The binder covers a largely helical surface of a bacterial peptidase M13 C-terminal domain-containing protein, where nonpolar side chains lie among charged ones. It is a minibinder of 86 residues that meets this target mainly through its first two helices and the loop between them.

Target sequence: MGNLTDWWSPQSAEEFKKRSGAVVQQYSEYEPLPGLHVNGELTQGENIADIGGVKLAYAALQKALDKHPEDRDKKIDGFTPEQRFFLSFATIWKSKQRDEDLKLRLNTDPHSPARYRVNGPLSDLPEFAKAFNVPDGAPMVRAADKRVNIW

Starting binder: MDDFDDDDDDDDDDLLEEFEETLKEFFTKHPDEYRDESLQKYLLRHFIVAVRALSGNDDDSEDVEKVLKEFNKIWDAHEEKRRKKR

Folding the sequences together gives this model.
């Protein structure tokens, strides 16, 4: 059986291909204009990096908070550290323009010009749903069997 | 006085330490991904988000520069290690 890449192990390459296919499918479903979908194959590298990157950064935050449990319940501007992480994540994609009042709950905010860069990765993260108490079945959270688990 | 501003240095050091351990674990599981320039860029951005979440500041450019410097140091060390290990 032939290998797809010489510098990756065959098992690593096959597992990555399966996970990237799920990202391609997820993003190809997004339709920002009528009849015009995101090209999941052309954008998969950026989307994979976003989904995996936010998971890794959030895991590091959780480990740091575990060393300082007194900080978990301390709210700044009414938000826990986990909530501030996800709100700050959303800010980097809403651009440098108008995010001074970012108190978004995904199931209550109907507008985001770069929404798929925010909502795509967050919809794959049960930790986001937990941090904001988003119920199962909400439109902003993918079902567990459809969530992409990149890394 | 129990001012959070005075305690920031210890929290930042722990977060940077956890970034290093998280990156090392990631590179153990995915040793070839250091070649993905998009991953490098977005990991850095998301680590900056974690620093801001811990400190409560959105506009801390000095902490951003510190994270950038330490992240690139860790990333470059892995890239060099993988090339030498061949």

All structures and binding outcomes here are computed rather than measured. Each variant carries substitutions in the reference, meaning the best binder so far, initially the starting design.

## Variant 1

Problem: Glutamate 18 to lysine alters a first-helix residue that touches target Ala60, Lys63 and Ala64 and forms a salt bridge with Lys67. How does the variant bind?

Solution: It is predicted to bind far more weakly than the reference, with no reliable pose. The reversed charge probably repels both target lysines.

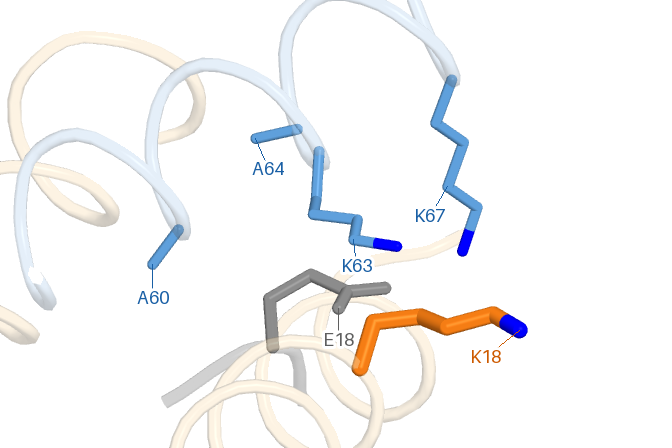
Glutamate 18 to lysine, with the old side chain gray, the new one orange, and target Ala60, Lys63, Ala64 and Lys67 blue. In every panel, a dashed line is a polar contact in that particular model; only those that persist from model to model count as bonds in the text.

## Variant 2

Problem: Second-helix Ala53 rests against target Arg84 and Phe85, its backbone hydrogen-bonded to Arg84. What is the impact of alanine 53 to leucine?

Solution: Predicted binding strength falls sharply, and no convincing complex emerges. Leucine may be too large for this close approach.

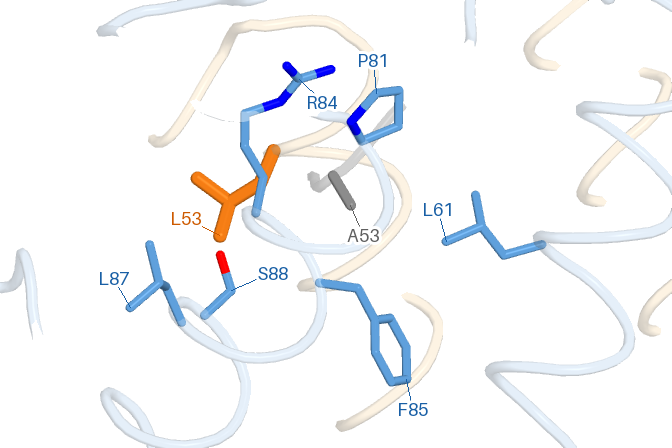
Alanine 53 to leucine, overlaid on the earlier pose near target Arg84 and Phe85.

## Variant 3

Problem: Binder loop residue Glu33 touches target Trp8. Does glutamate 33 to proline make a weaker binder?

Solution: Yes, a much weaker one in the prediction, with uncertain placement. Proline's ring may restrict the loop to an unsuitable shape.

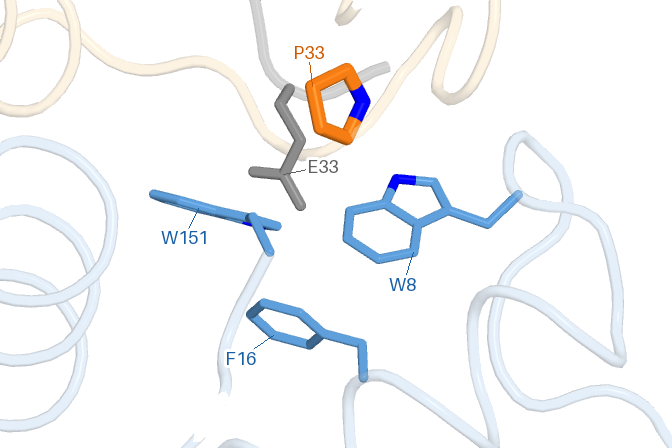
Glutamate 33 to proline, overlaid on the earlier pose near target Trp8, Phe16 and Trp151.

## Variant 4

Problem: First-helix Asp14 touches target Lys67 and hydrogen-bonds to His68. How does the aspartate 14 to glutamate variant compare?

Solution: It is modelled as binding more weakly, without a dependable pose. The charge is unchanged, so the extra length may misplace the hydrogen-bonding group.

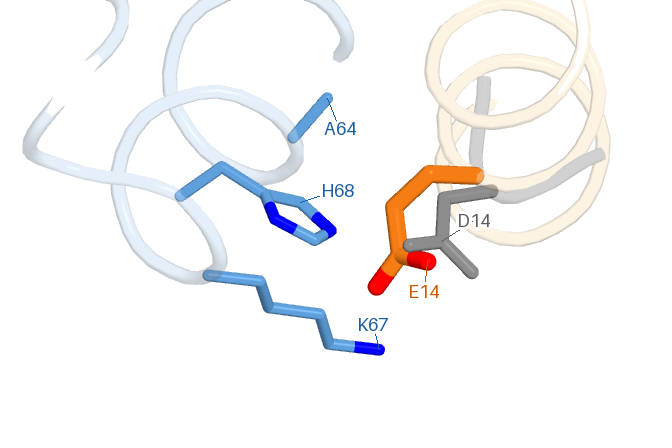
Aspartate 14 to glutamate beside target Ala64, Lys67 and His68.

## Variant 5

Problem: Second-helix Leu43 covers target Gly53 and Leu56. What does leucine 43 to alanine do to binding?

Solution: Computed binding strength decreases, and the pose becomes uncertain. Alanine probably cannot fill the space over the target's glycine.

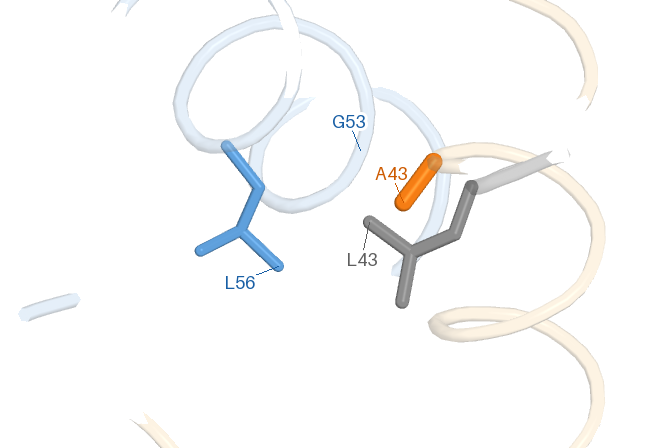
Leucine 43 to alanine beside target Gly53 and Leu56.

## Variant 6

Problem: First-helix Phe26 lies against target Leu56 and Trp151. Does phenylalanine 26 to tyrosine weaken binding?

Solution: Yes, predicted binding is far weaker, with no trustworthy placement. The added hydroxyl may be too polar or bulky for this nonpolar contact.

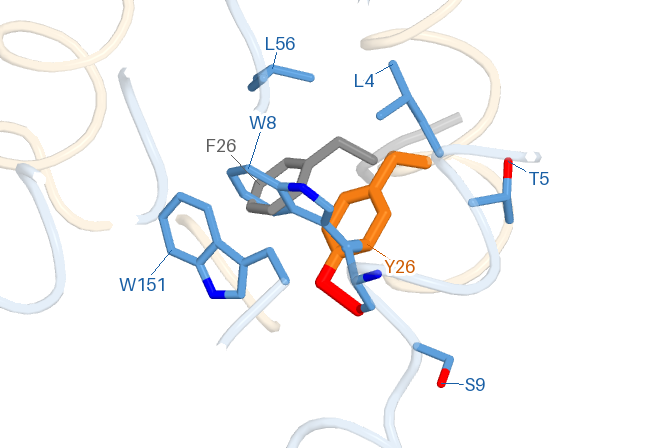
Phenylalanine 26 to tyrosine near target Trp8, Leu56 and Trp151.

## Variant 7

Problem: Second-helix Leu54 touches target Leu61. How does the leucine 54 to isoleucine variant bind?

Solution: It is predicted to bind more tightly and becomes the reference. Ile54 reaches target Leu65 as well as Leu61, while binder Tyr42 gains contact with target Asp50. Branching nearer the backbone seems to suit this pair of leucines.

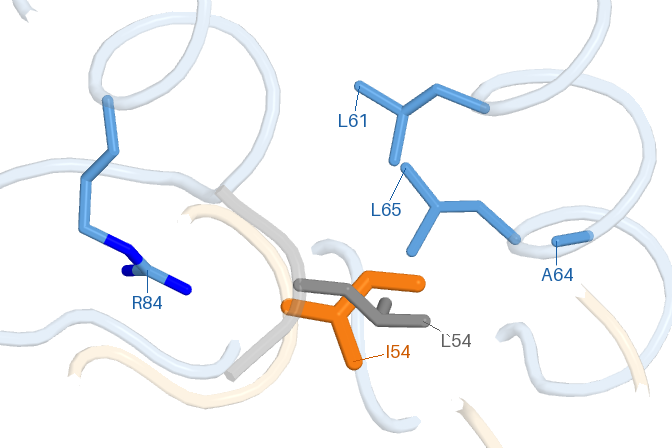
Leucine 54 to isoleucine near target Leu61 and Leu65.

## Variant 8

Problem: Binder Glu33 now touches target Trp151. In the second helix, Tyr42 hydrogen-bonds to target Glu46 and Arg117, and Ala50 meets target Leu61 and Phe85. What is the joint impact of glutamate 33 to leucine, tyrosine 42 to tryptophan and alanine 50 to arginine?

Solution: Expected binding strength drops steeply, leaving no reliable pose. Tryptophan may crowd its site, or arginine may bury a charge among nonpolar residues, but the effects cannot be separated.

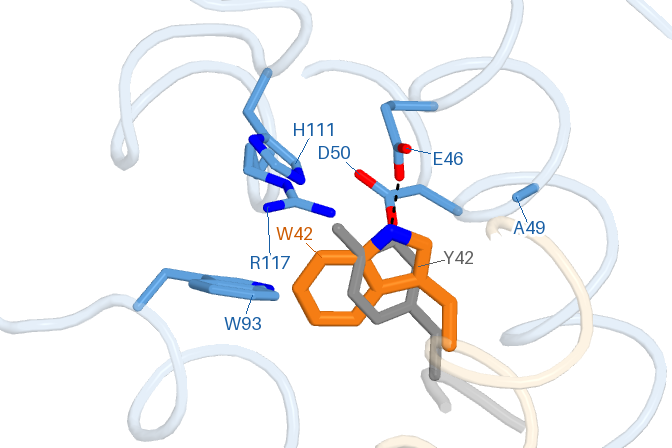
Tyrosine 42 to tryptophan near target Glu46, Trp93 and Arg117.

## Variant 9

Problem: First-helix Glu17 forms a salt bridge with target Lys67, while third-helix Arg82 and Lys85 make no lasting target contact. Do glutamate 17 to asparagine, arginine 82 to lysine and lysine 85 to arginine weaken binding?

Solution: Yes, greatly, according to the prediction, which yields no settled complex. Losing the salt bridge is a plausible cause, though it is not tested alone.

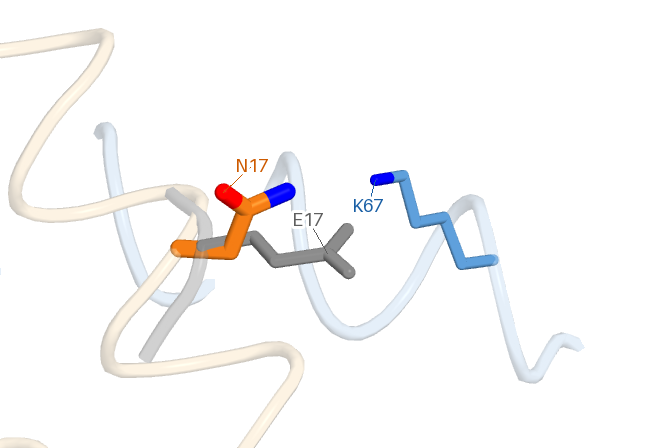
Glutamate 17 to asparagine beside target Lys67.

## Variant 10

Problem: First-helix Asp11 hydrogen-bonds to target His68, and binder loop residue His30 touches target Trp151. How does a variant combining aspartate 11 to glutamine, histidine 30 to lysine and, off the interface, lysine 85 to methionine bind?

Solution: It is predicted to bind far more weakly, and its position is unresolved. Disturbing either contact could contribute.

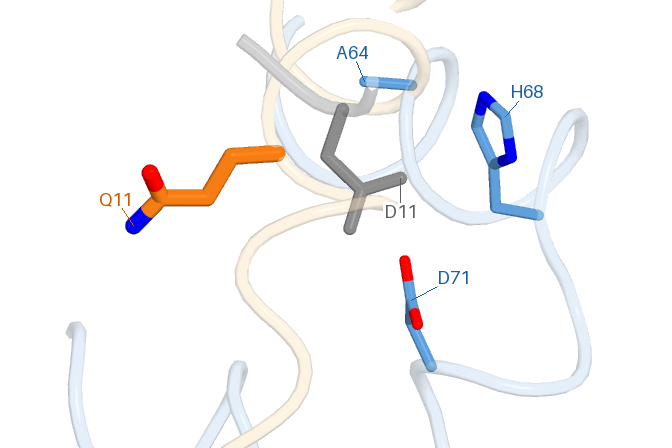
Aspartate 11 to glutamine, overlaid on the earlier pose near target Ala64, His68 and Asp71.

## Variant 11

Problem: Binder Phe26 touches target Leu56 and Trp151. Binder Tyr42, besides its hydrogen bonds, lies against target Glu46, Ala49, Asp50 and Trp93. What is the impact of phenylalanine 26 to methionine, tyrosine 42 to alanine and, off the interface, arginine 82 to isoleucine?

Solution: Predicted binding strength increases, and all three substitutions carry forward. Met26 keeps the same partners, Ala42 touches only target Ala49, and Ile82 has no stable contact. Binder Arg45 gains a salt bridge with target Asp50, and binder Glu33 a hydrogen bond to target Trp151. Removing the tyrosine ring may let its neighbors settle better, but this variant alone cannot assign credit.

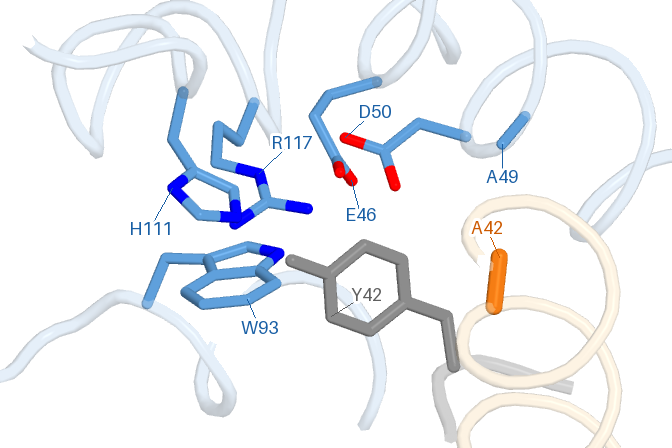
Tyrosine 42 to alanine near target Glu46, Ala49, Asp50 and Trp93.

## Variant 12

Problem: In the second helix, Ser38 hydrogen-bonds to target Glu46, Arg45 pairs with target Asp50 and touches Ile92 and Trp93, and Ala53 meets target Arg84 and Phe85. Do serine 38 to threonine, arginine 45 to glutamine and alanine 53 to leucine make a weaker binder?

Solution: Yes, a far weaker one as modelled, without a credible pose. Leucine 53 is already unfavorable alone, and losing the salt bridge may add to the cost.

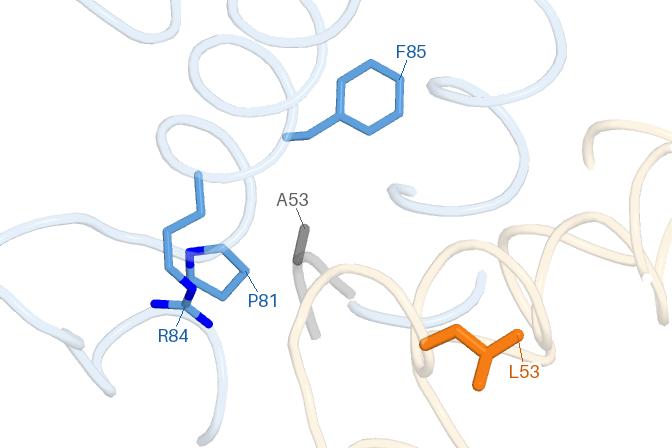
Alanine 53 to leucine, overlaid on the earlier pose near target Pro81, Arg84 and Phe85.

## Variant 13

Problem: Binder Ala42 touches target Ala49. How does the alanine 42 to tyrosine variant compare with the reference?

Solution: It is predicted to bind much more weakly, with no dependable placement. This reversal isolates position 42: alongside binder Met26 and Ile82, alanine is preferred. The ring, accommodated in earlier designs, may crowd this version of the interface.

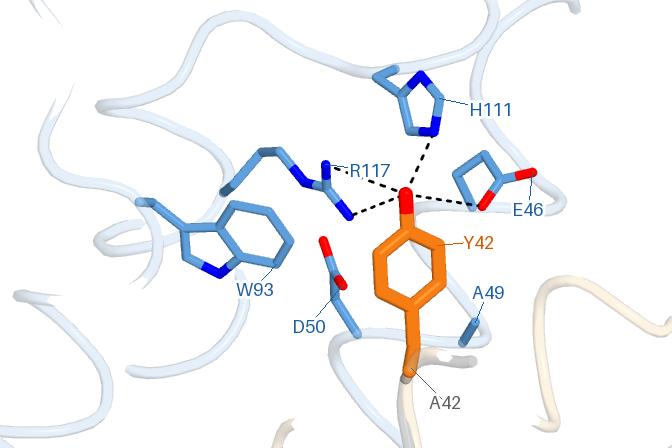
Alanine 42 to tyrosine near target Ala49, Asp50 and Trp93.

## Variant 14

Problem: Binder Ala53 still sits against target Arg84 and Phe85. What effect does alanine 53 to glutamate have?

Solution: Computed binding strength decreases greatly, and no clear pose emerges despite the nearby positive charge. Since leucine also fares badly, size is the likely limit.

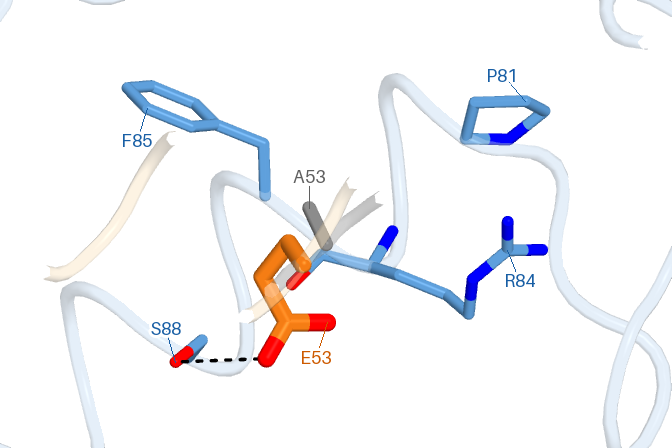
Alanine 53 to glutamate near target Arg84, Phe85 and Ser88.

## Variant 15

Problem: Second-helix His46 touches target Gly53, Val54 and Phe89. Does histidine 46 to phenylalanine weaken binding?

Solution: No, predicted binding is in fact stronger, and this variant becomes the reference. Phe46 keeps those partners and adds target Asp50, Ile92 and Trp93. A nonpolar ring probably fills this largely hydrophobic pocket better. Elsewhere, binder Asp14 stops packing against target His68, and binder Glu33 loses its contact with target Trp8 and its hydrogen bond to Trp151.

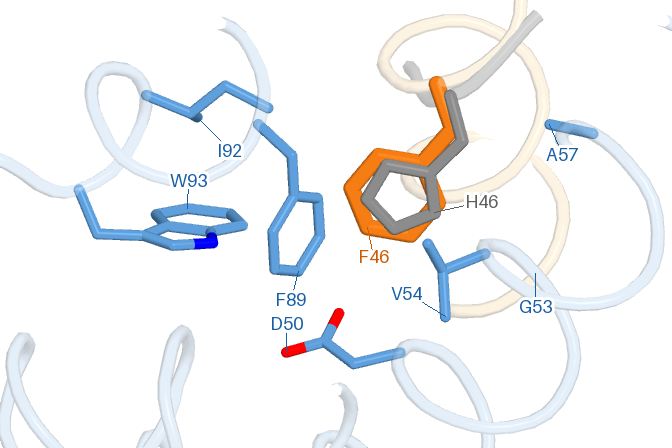
Histidine 46 to phenylalanine among target Gly53, Val54, Phe89, Ile92 and Trp93.

## Variant 16

Problem: Binder Asp11 touches target His68 near the like-charged Asp71, loop residue Asp32 grazes target Trp7, and second-helix Leu39 meets target Ala49 and Trp151. How does a variant with aspartate 11 to threonine, aspartate 32 to isoleucine and leucine 39 to asparagine bind?

Solution: It is expected to bind more weakly. Thr11 hydrogen-bonds to target Asp71, and Ile32 lies against target Thr5, Trp7 and Trp8. However, Asn39 loses target Trp151, and binder Glu17 loses its salt bridge to target Lys67. These losses may outweigh the gains, though no substitution is isolated.

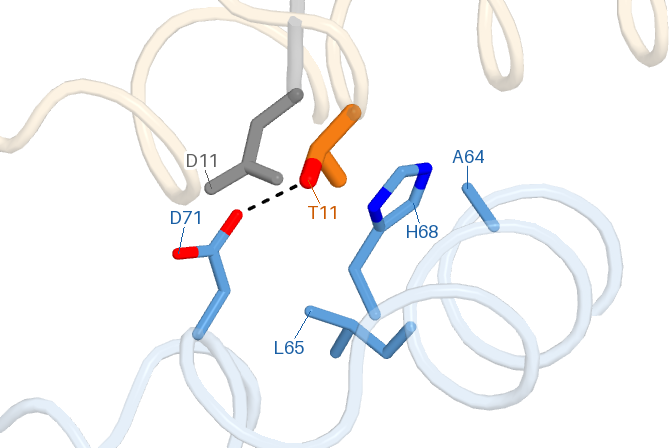
Aspartate 11 to threonine near target Ala64, His68 and Asp71.

## Variant 17

Problem: In the first helix, Asp10 brushes target His68, Leu15 covers target Ala60, Leu61 and Ala64, and Glu18 pairs with target Lys67. What is the impact of aspartate 10 to serine, leucine 15 to asparagine and glutamate 18 to asparagine?

Solution: Predicted binding strength falls sharply. Ser10 has no lasting contact, Asn15 only skims target Ala64, and Asn18 offers target Lys67 a hydrogen bond in place of a salt bridge. Lost nonpolar cover and charge pairing probably outweigh new salt bridges from binder Glu21 and Glu25 to target Lys67 and Lys63, respectively.

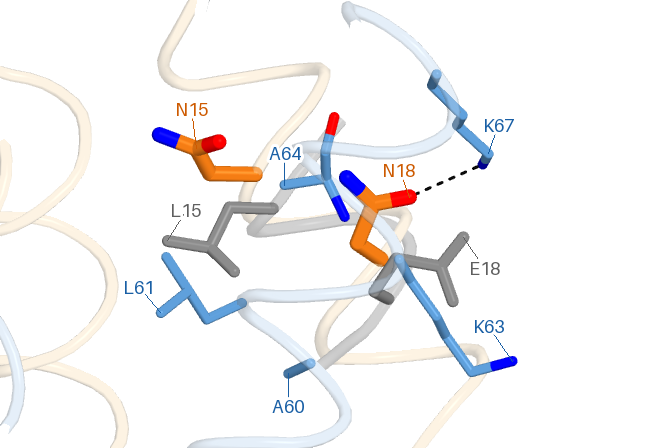
Glutamate 18 to asparagine and leucine 15 to asparagine near target Ala60, Leu61, Lys63, Ala64 and Lys67.

## What this target wants

The best design is variant 15, predicted to bind far better than the start and with a confidently modelled interface. It carries Met26, Ala42, Phe46, Ile54 and Ile82.

Final binder: MDDFDDDDDDDDDDLLEEFEETLKEMFTKHPDEYRDESLQKALLRFFIVAVRAISGNDDDSEDVEKVLKEFNKIWDAHEEKIRKKR

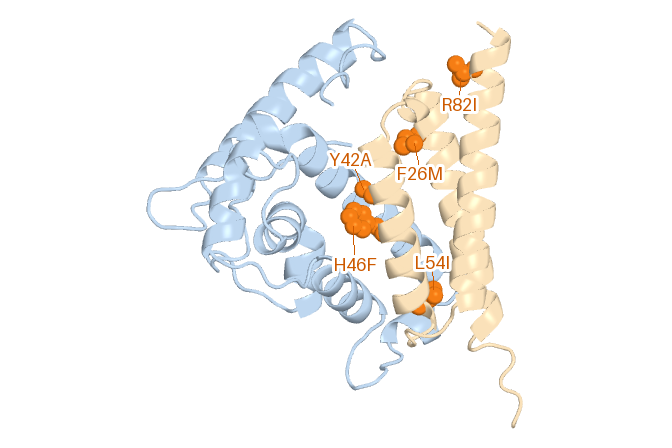
The final complex, with the target pale blue, the binder pale orange and side chains that differ from the start as orange spheres.

The predictions favor a second helix with a nonpolar face of carefully matched sizes. Binder Phe46 fills the pocket by target Phe89 and Trp93, binder Ile54 meets target Leu61 and Leu65, and binder Leu43 covers target Gly53. Alanine is preferred at binder position 53 and, in the later designs, at 42.

On the first helix, they favor Asp14 and Glu18 facing target His68 and Lys67, and a nonpolar residue at 26 against target Trp151. Keeping binder Leu15, Glu17 and Leu39 also looks useful, although that evidence comes from combined substitutions. Ile82 has no demonstrated role.

The predictions disfavor a positive charge at binder position 18, tyrosine at 26, proline at 33, and added bulk where the second helix lies close to the target.